# A nanobody against the cyclophilin TM1367-like domain-containing protein

The target, a cyclophilin TM1367-like domain-containing protein: MGKSIRIVSKGVVVEGRLNDSKTASEIEKLIPLVGRARTWGDEIYFPIPLDREIENGKETVEKGDIGYWPPGRALCLFFGPTPISAPGEIRPAGPVSVVGEMSGDLSALKNVKDGDEVKVEFAD

The starting nanobody, numbered sequentially like the target: QVQLVEYGGGSVQAGGYLRLSCVASGSTSTIILTGWYRQAPGKERELVASIWSSGTKVYADSVKGRFTISRDNAKNTVYLQMNSLKPEDTAVYYCAALTFGDRLIMYWGQGTQVTVSS

The predicted pose of the binder on its target:
Amino acid sequence: MGKSIRIVSKGVVVEGRLNDSKTASEIEKLIPLVGRARTWGDEIYFPIPLDREIENGKETVEKGDIGYWPPGRALCLFFGPTPISAPGEIRPAGPVSVVGEMSGDLSALKNVKDGDEVKVEFAD
Amino acid sequence: QVQLVEYGGGSVQAGGYLRLSCVASGSTSTIILTGWYRQAPGKERELVASIWSSGTKVYADSVKGRFTISRDNAKNTVYLQMNSLKPEDTAVYYCAALTFGDRLIMYWGQGTQVTVSS
């Protein structure tokens, strides 16, 4: 059971939790994270200061998954289909290490625009 | 920049076949996948099939077993072989490429009409 986190961008607040993966443990050490949102369908991603290889790579993910995508050194927030998803799936741009999950009203993430500041911080 | 041109659309009777081609030019080394999408009148654009640079292929359930995606790297060309065509396959078919330099960018072709009559 990993640490509880909060994802914040301009009045959007989403609760989440890191899992027990090695990649998630490294991300925990980097919190608080601050970046600029890059949108891609119903995914937000942004670079983080982590350089790790894929861990238990997933070619498809579930709504609410938090992933790490090594080619972009990016934290990825999945809240619906990406532009390359087939019907009924959520498909990242390449295999991701799933590092946690978000909960609550994920539709609020649709309000986050390209270039908006995104913070990831610990939640009490 | 990547440019994509589709070829091979046309009209065919149900049960027939067509082969679409997508020729890529420009910064083709940045392509991480190429896919075929379709849009019927009044409907949203939907994924049909995609092929990754690694060779991995993905198909929509509605076309599995009937359509085959393939690639000829020497010609920078991706193909969609469409067999056992149904009237429901009638749509404009678009080639798309996903690239990554420092951001994910999708490029689209102009589209080619496929019409399947009963």
């Amino acid at each position: 059971m990993g640490k509880s986190i909060r994802i914040v961008s301009k009045g959007v607040v989403v609760e989440g939790r890191l899992n027990d993966s090695k990649t998630a443990s490294e991300i925990e050490k980097l919190i608080p994270l601050v970046g600029r949102a890059r949108t891609w369908g119903d995914e937000i991603y942004f670079p983080i200061p982590l350089d790790r290889e894929i861990e238990n790579g997933k070619e498809t993910v579930e709504k609410g998954d938090i992933g790490y995508w090594p080619p972009g050194r990016a934290l990825c927030l999945f809240f619906g289909p990406t532009p390359i998803s087939a019907p009924g799936e959520i498909r990242p741009a390449g295999p991701v290490s799933v590092v946690g999950e978000m909960s609550g009203d994920l539709s609020a993430l649709k309000n986050v625009k390209d270039g908006d500041e995104v913070k990831v911080e610990f939640a009490d | 920049q990547v440019q994509l041109v589709e070829y091979g659309g046309g009209s065919v009777q149900a049960g027939g076949y067509l082969r679409l081609s997508c020729v890529a030019s420009g910064s083709t080394s940045t392509i991480i996948l190429t896919g075929w999408y379709r849009q019927a009148p009044g409907k949203e654009r939907e994924l049909v099939a995609s092929i990754w640079s690694s060779g991995t292929k993905v198909y929509a359930d509605s076309v599995k077993g009937r359509f085959t995606i393939s690639r000829d790297n020497a010609k920078n060309t991706v193909y969609l072989q469409m067999n056992s065509l149904k009237p429901e396959d009638t749509a404009v078919y678009y080639c798309a490429a996903l690239t990554f330099g420092d951001r994910l960018i999708m490029y689209w072709g102009q589209g080619t009409q496929v019409t399947v009559s009963s």

Every structure, and every gain or loss described here, was a computational estimate rather than a measurement.

## CDR3 and the target's strands

We began with L104M, which was predicted to be a setback. In the template, our running best design, Leu104 of CDR3 nestled against the target's Trp40, Tyr45, Trp69 and Ala93, and its backbone formed a hydrogen bond with Tyr45. Methionine kept all of that, so the contacts alone did not explain the decline. Perhaps its more flexible chain filled this aromatic pocket less snugly.

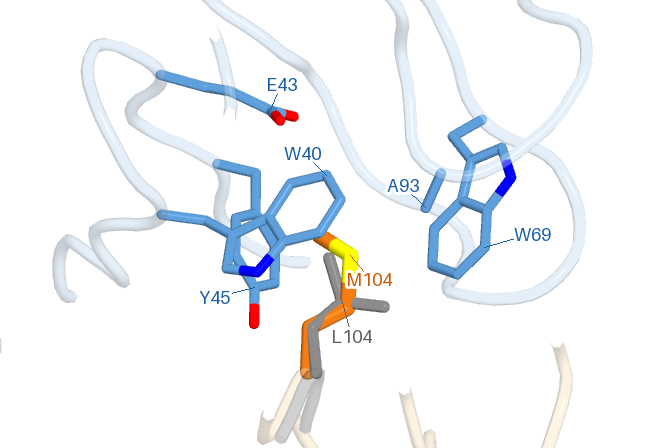
L104M beside Trp40, Tyr45, Trp69 and Ala93, with the old side chain gray, the new one orange and target residues blue. The close-ups each come from a single predicted structure, whose polar contacts are dashed; only those that persist from model to model count as bonds in the text.

With L104Y, recognition of the target was expected to deteriorate. You might think a ring would suit such aromatic company, and tyrosine did keep leucine's partners and the backbone hydrogen bond. But touching the same residues need not mean fitting them equally well, and I suspect shape mattered here.

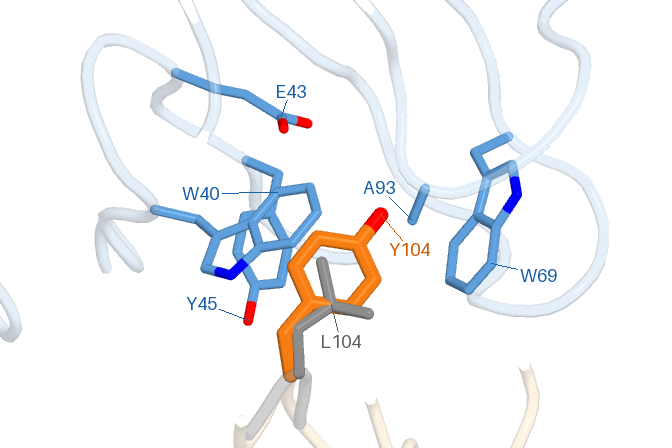
L104Y with the target's Trp40, Tyr45, Trp69 and Ala93.

In silico, the L98F mutant's affinity fell far below the template's. Leu98, also in CDR3, had rested against the target's Trp40, Ile84 and Ala93. With phenylalanine there, no reliable bound arrangement emerged, so we had no new contacts to read. Plausibly the rigid ring was too bulky for the space.

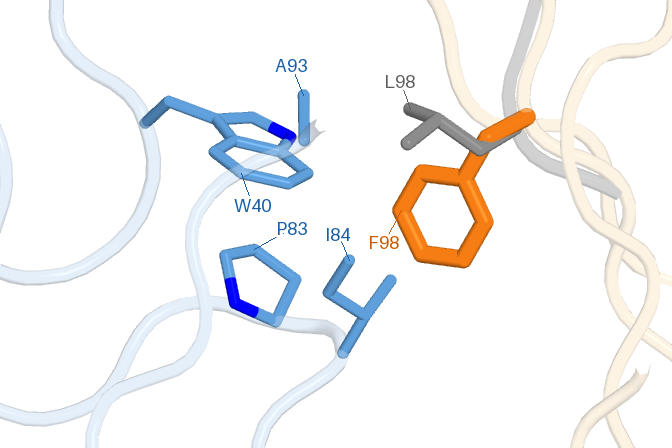
L98F laid onto the earlier design's pose, near the target's Trp40, Ile84 and Ala93.

R103D was likely a setback. Arg103 of CDR3 had mixed surroundings: it lay against the target's Arg38, a like charge, while forming a salt bridge with Asp114. Aspartate made a salt bridge with Arg38 instead, but gave up both the packing and the link to Asp114. Apparently, relieving the repulsion did not pay for those losses.

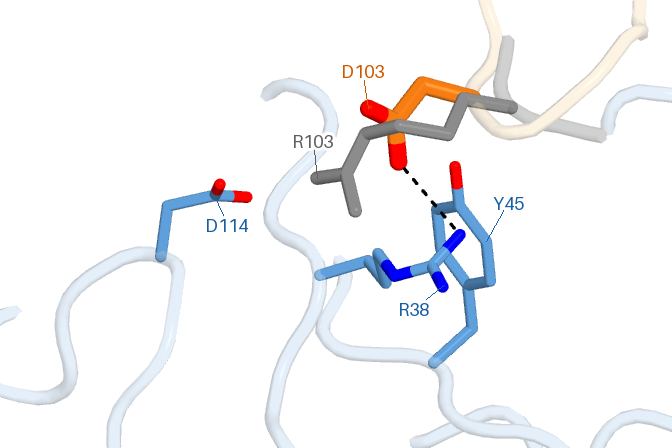
R103D with the target's Arg38, Tyr45 and Asp114.

Should L104D be made, the prediction ran, recognition would deteriorate sharply. Leucine's contacts in the aromatic pocket gave way to a complex too uncertain to interpret. Burying a carboxylate means stripping away its water, and this largely nonpolar site probably offered little in return.

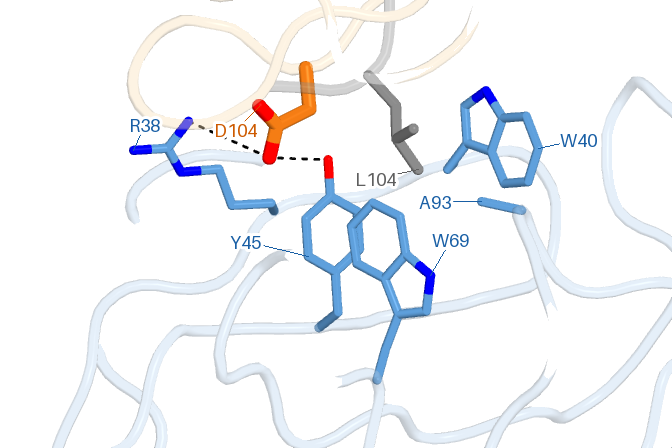
L104D among the target's Arg38, Trp40, Tyr45 and Trp69.

The computed affinity of the L98Q mutant dropped steeply, and the nanobody could no longer be placed with confidence. Glutamine put a polar amide where leucine had met the target's Trp40, Ile84 and Ala93, side chains that presumably could not satisfy its need for hydrogen bonds.

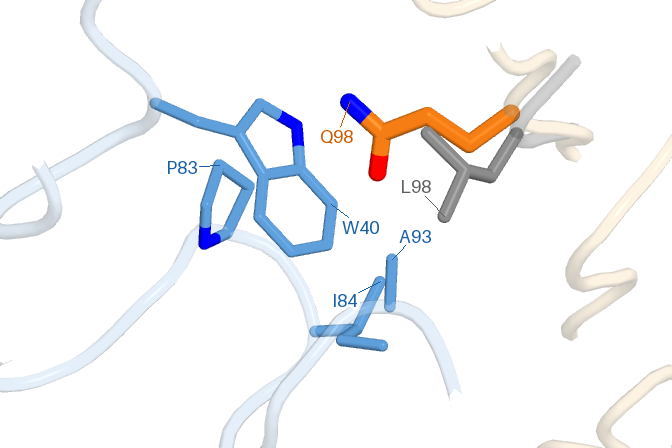
L98Q near the target's Trp40, Ile84 and Ala93.

M106Y was likely a major setback. Met106, further along CDR3, had leaned on Pro83 and Ile84 in a target loop, whereas the mutant yielded no trustworthy complex. Methionine can bend around such a nonpolar ridge, and a stiff tyrosine ring perhaps could not.

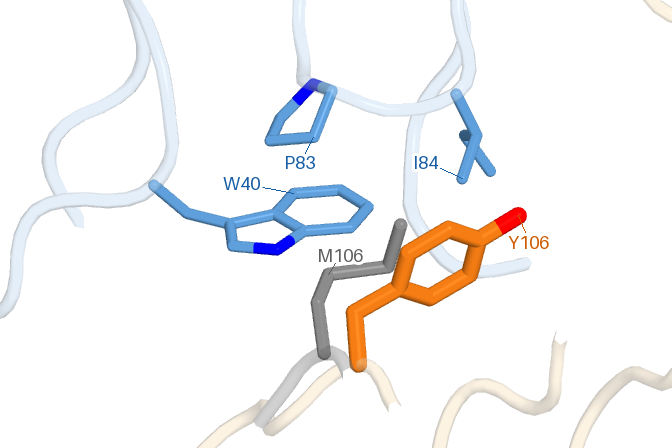
M106Y beside the target's Trp40, Pro83 and Ile84.

With L98M, recognition was predicted to worsen greatly. Methionine is hydrophobic and close to leucine in size, yet leucine's packing against the target's Trp40, Ile84 and Ala93 gave way to an uncertain placement. So bulk and polarity could not be the whole story, and the site seemed to want leucine's particular shape.

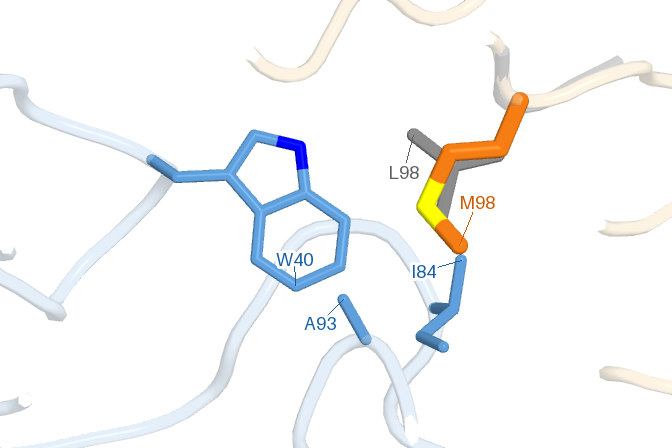
L98M with the target's Trp40, Ile84 and Ala93.

In silico, L104V left affinity far below the template's, with no dependable binding arrangement. Valine is shorter than leucine and branches next to the backbone, so it may have failed to reach into the pocket. Notice that the longer, uncharged methionine and tyrosine had kept the contacts and cost less.

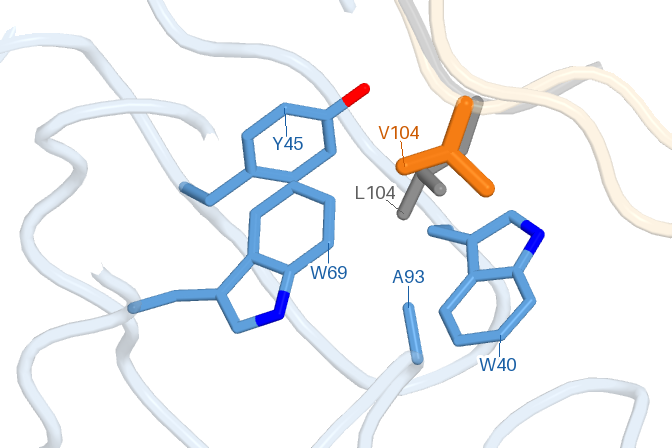
L104V facing the target's Trp40, Tyr45, Trp69 and Ala93.

## CDR1 and CDR3

T28I was likely an improvement. Neither threonine nor isoleucine at this CDR1 position touched the target consistently, so the contacts offered no explanation. An effect on the loop's own conformation was conceivable, but only a guess. We carried Ile28 forward in the new template.

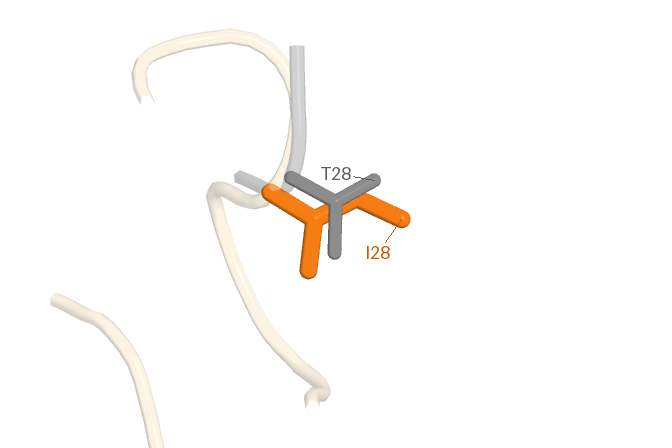
T28I, with no target residue close enough to be drawn.

Should F100D be made, recognition was expected to deteriorate severely. Phe100 of CDR3 had lain against the target's Trp69 and the helical Gly72, and with aspartate the complex became too uncertain to read. Glycine leaves backbone exposed for a flat ring to cover, something a small, charged side chain would probably do poorly.

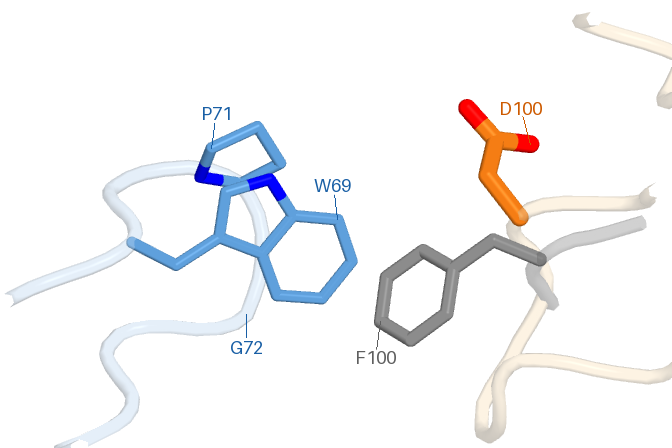
F100D near the target's Trp69, Pro71 and Gly72.

The R103Y mutant's modelled affinity declined relative to the template. Tyrosine still lay against the target's Arg38, now without the clash of charges, but the salt bridge to Asp114 was gone. As with aspartate, that pointed to the bridge being worth more than the repulsion cost.

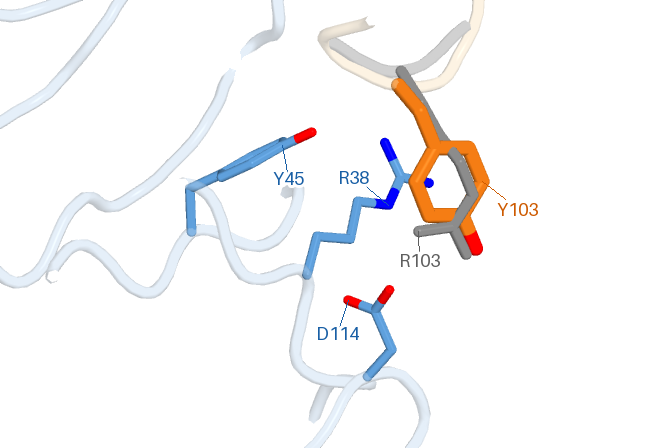
R103Y with the target's Arg38, Tyr45 and Asp114.

L98I was predicted to be a large setback. Isoleucine kept leucine's contacts with the target's Trp40 and Ile84 but lost Ala93, while the nanobody's Ile32 picked up a contact with the target's Trp69. These side chains are isomers, so merely moving a branch toward the backbone seemed enough to spoil the fit.

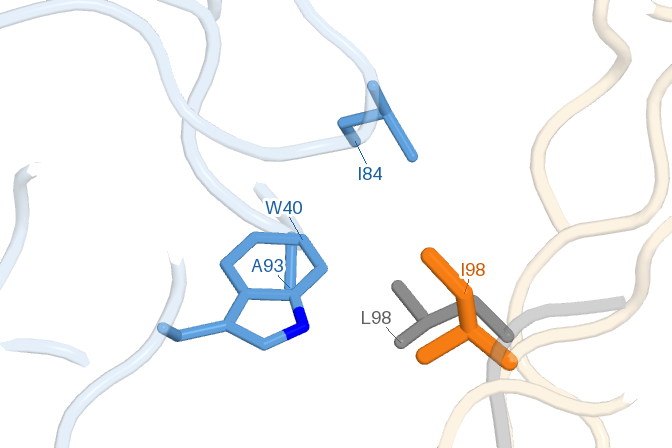
L98I beside the target's Trp40, Ile84 and Ala93.

## CDR2, CDR3 and the target's charged residues

With T56K, recognition was predicted to improve greatly. Thr56 in CDR2 had made no lasting contact with the target. The longer lysine reached Glu59 in a target loop, lying against it and forming a salt bridge. It also came near the target's positive Arg91, but the new pairing evidently outweighed that. Lys56 joined Ile28 in the template.

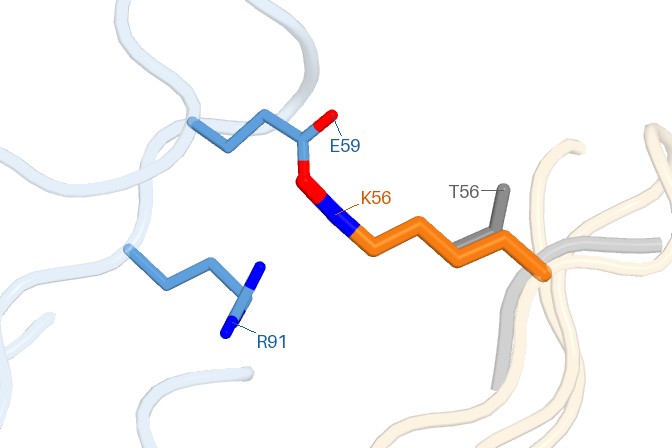
T56K with the target's Glu59 and Arg91.

In silico, the R103Q mutant's affinity declined. Glutamine, like tyrosine, stayed against the target's Arg38 but lost the salt bridge with Asp114. Acidic, aromatic and neutral polar replacements had now all dropped that bridge and all fared worse, which strengthened the case for a long, positive side chain here.

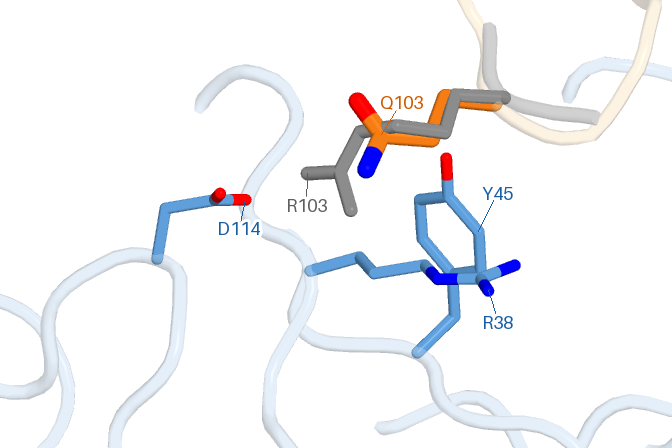
R103Q near the target's Arg38, Tyr45 and Asp114.

W52R was likely an improvement. Trp52 of CDR2 had covered the target's Ile84, Arg91, Ala93 and Gly94. Arginine surrendered that packing and brought its charge close to Arg91, but it made hydrogen bonds to the backbone of Pro92 and Ala93. Backbone carbonyls are good partners for a guanidinium group, which may explain the gain. Arg52 was kept in the template.

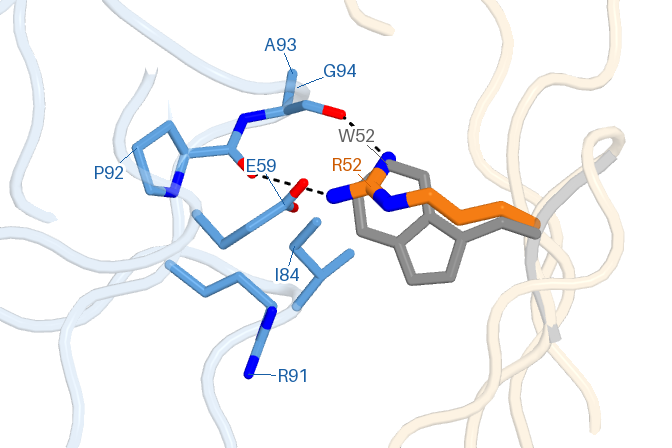
W52R alongside the target's Arg91, Pro92, Ala93 and Gly94.

## The nonpolar patch around the target's Ile84

When L98I was made again, now alongside Lys56 and Arg52, recognition was expected to deteriorate, though less severely than before. Isoleucine again held the target's Trp40 and Ile84 and missed Ala93. Elsewhere, the nanobody's Arg52 gained a salt bridge to Glu59, but its Asp102 lost one to Arg38, and its Met106 came away from Ile84. A small change in shape appeared to spread across the interface.

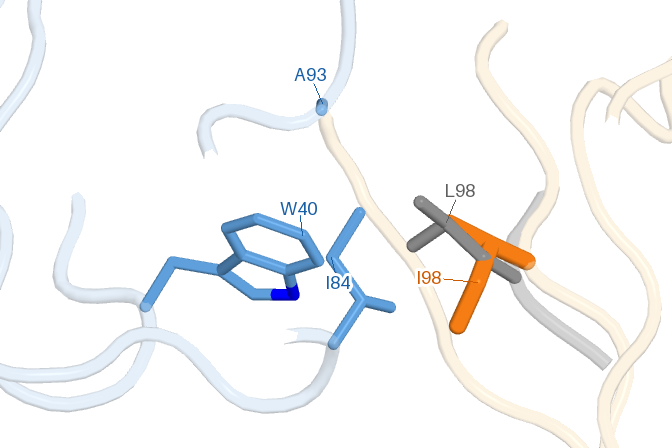
L98I in the updated template, with the target's Trp40, Ile84 and Ala93.

The computed affinity of the L33R mutant fell far below the template's. Leu33 in CDR1 had rested on the target's Ile84. Arginine kept that contact and added a hydrogen bond to the backbone of Ala93, but came close to the positive Arg91.

Its neighbours shifted too. The nanobody's Arg52 left Arg91's vicinity and engaged Glu59 and Pro95, and its Ile32 met Trp69. In the framework, Tyr37 lost its hydrogen bond to the target's Pro83 backbone, and Glu46 lost touch with Pro87. My reading was that the extra charge and length unsettled the nanobody's seating, at a cost the new contacts could not repay.

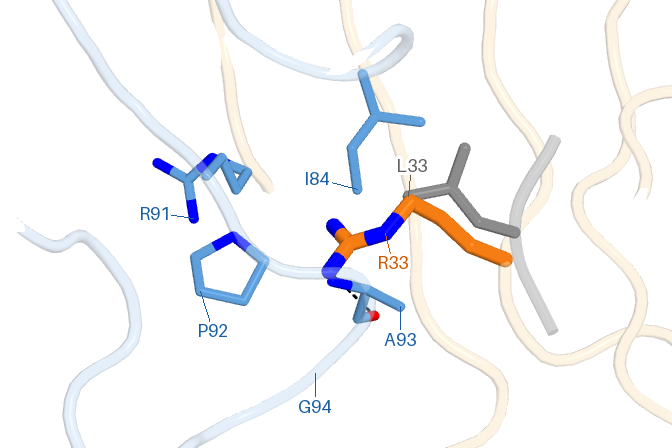
L33R near the target's Ile84, Arg91 and Ala93.

## What this target wanted

The best design overall was T28I/W52R/T56K, predicted to bind far better than the start, with a confidently modelled interface.

Its sequence: QVQLVEYGGGSVQAGGYLRLSCVASGSISTIILTGWYRQAPGKERELVASIRSSGKKVYADSVKGRFTISRDNAKNTVYLQMNSLKPEDTAVYYCAALTFGDRLIMYWGQGTQVTVSS

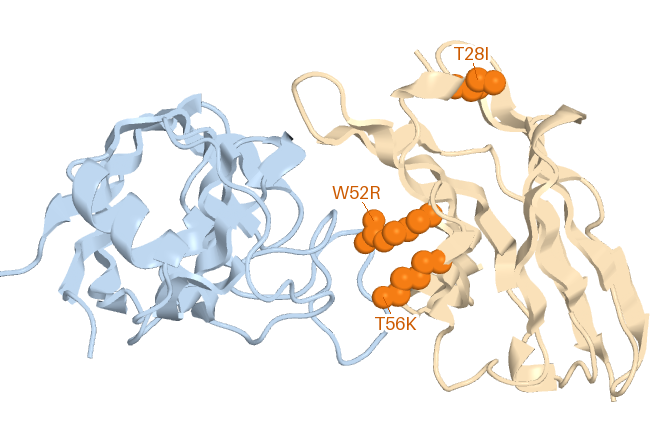
The final complex, with the target pale blue, the nanobody pale orange and the side chains of T28I/W52R/T56K as orange spheres.

So what should you take away? The predictions favored preserving the hydrophobic core of CDR3: leucine at 98 against the target's Trp40, Ile84 and Ala93, and leucine at 104 in the pocket lined by Trp40, Tyr45 and Trp69. They also favored Phe100 over the target's Trp69, Pro71 and Gly72, and Met106 and Leu33 on its Ile84, although each of those positions saw only one alternative.

Around that core, they favored long, positive side chains with a definite partner on the target: Arg103 for Asp114, Lys56 for Glu59, and Arg52 for the backbone of Pro92 and Ala93. Ile28 was preferred for no visible reason. The nanobody's Asp102 and its framework residues Tyr37, Glu46 and Leu47, along with Val58 in CDR2, also made contacts but went untested.

The predictions argued against putting charged or polar groups into the core, crowding it with new rings, or trusting conservative swaps for its leucines. Nor did they reward removing a nearby like charge when a salt bridge went with it.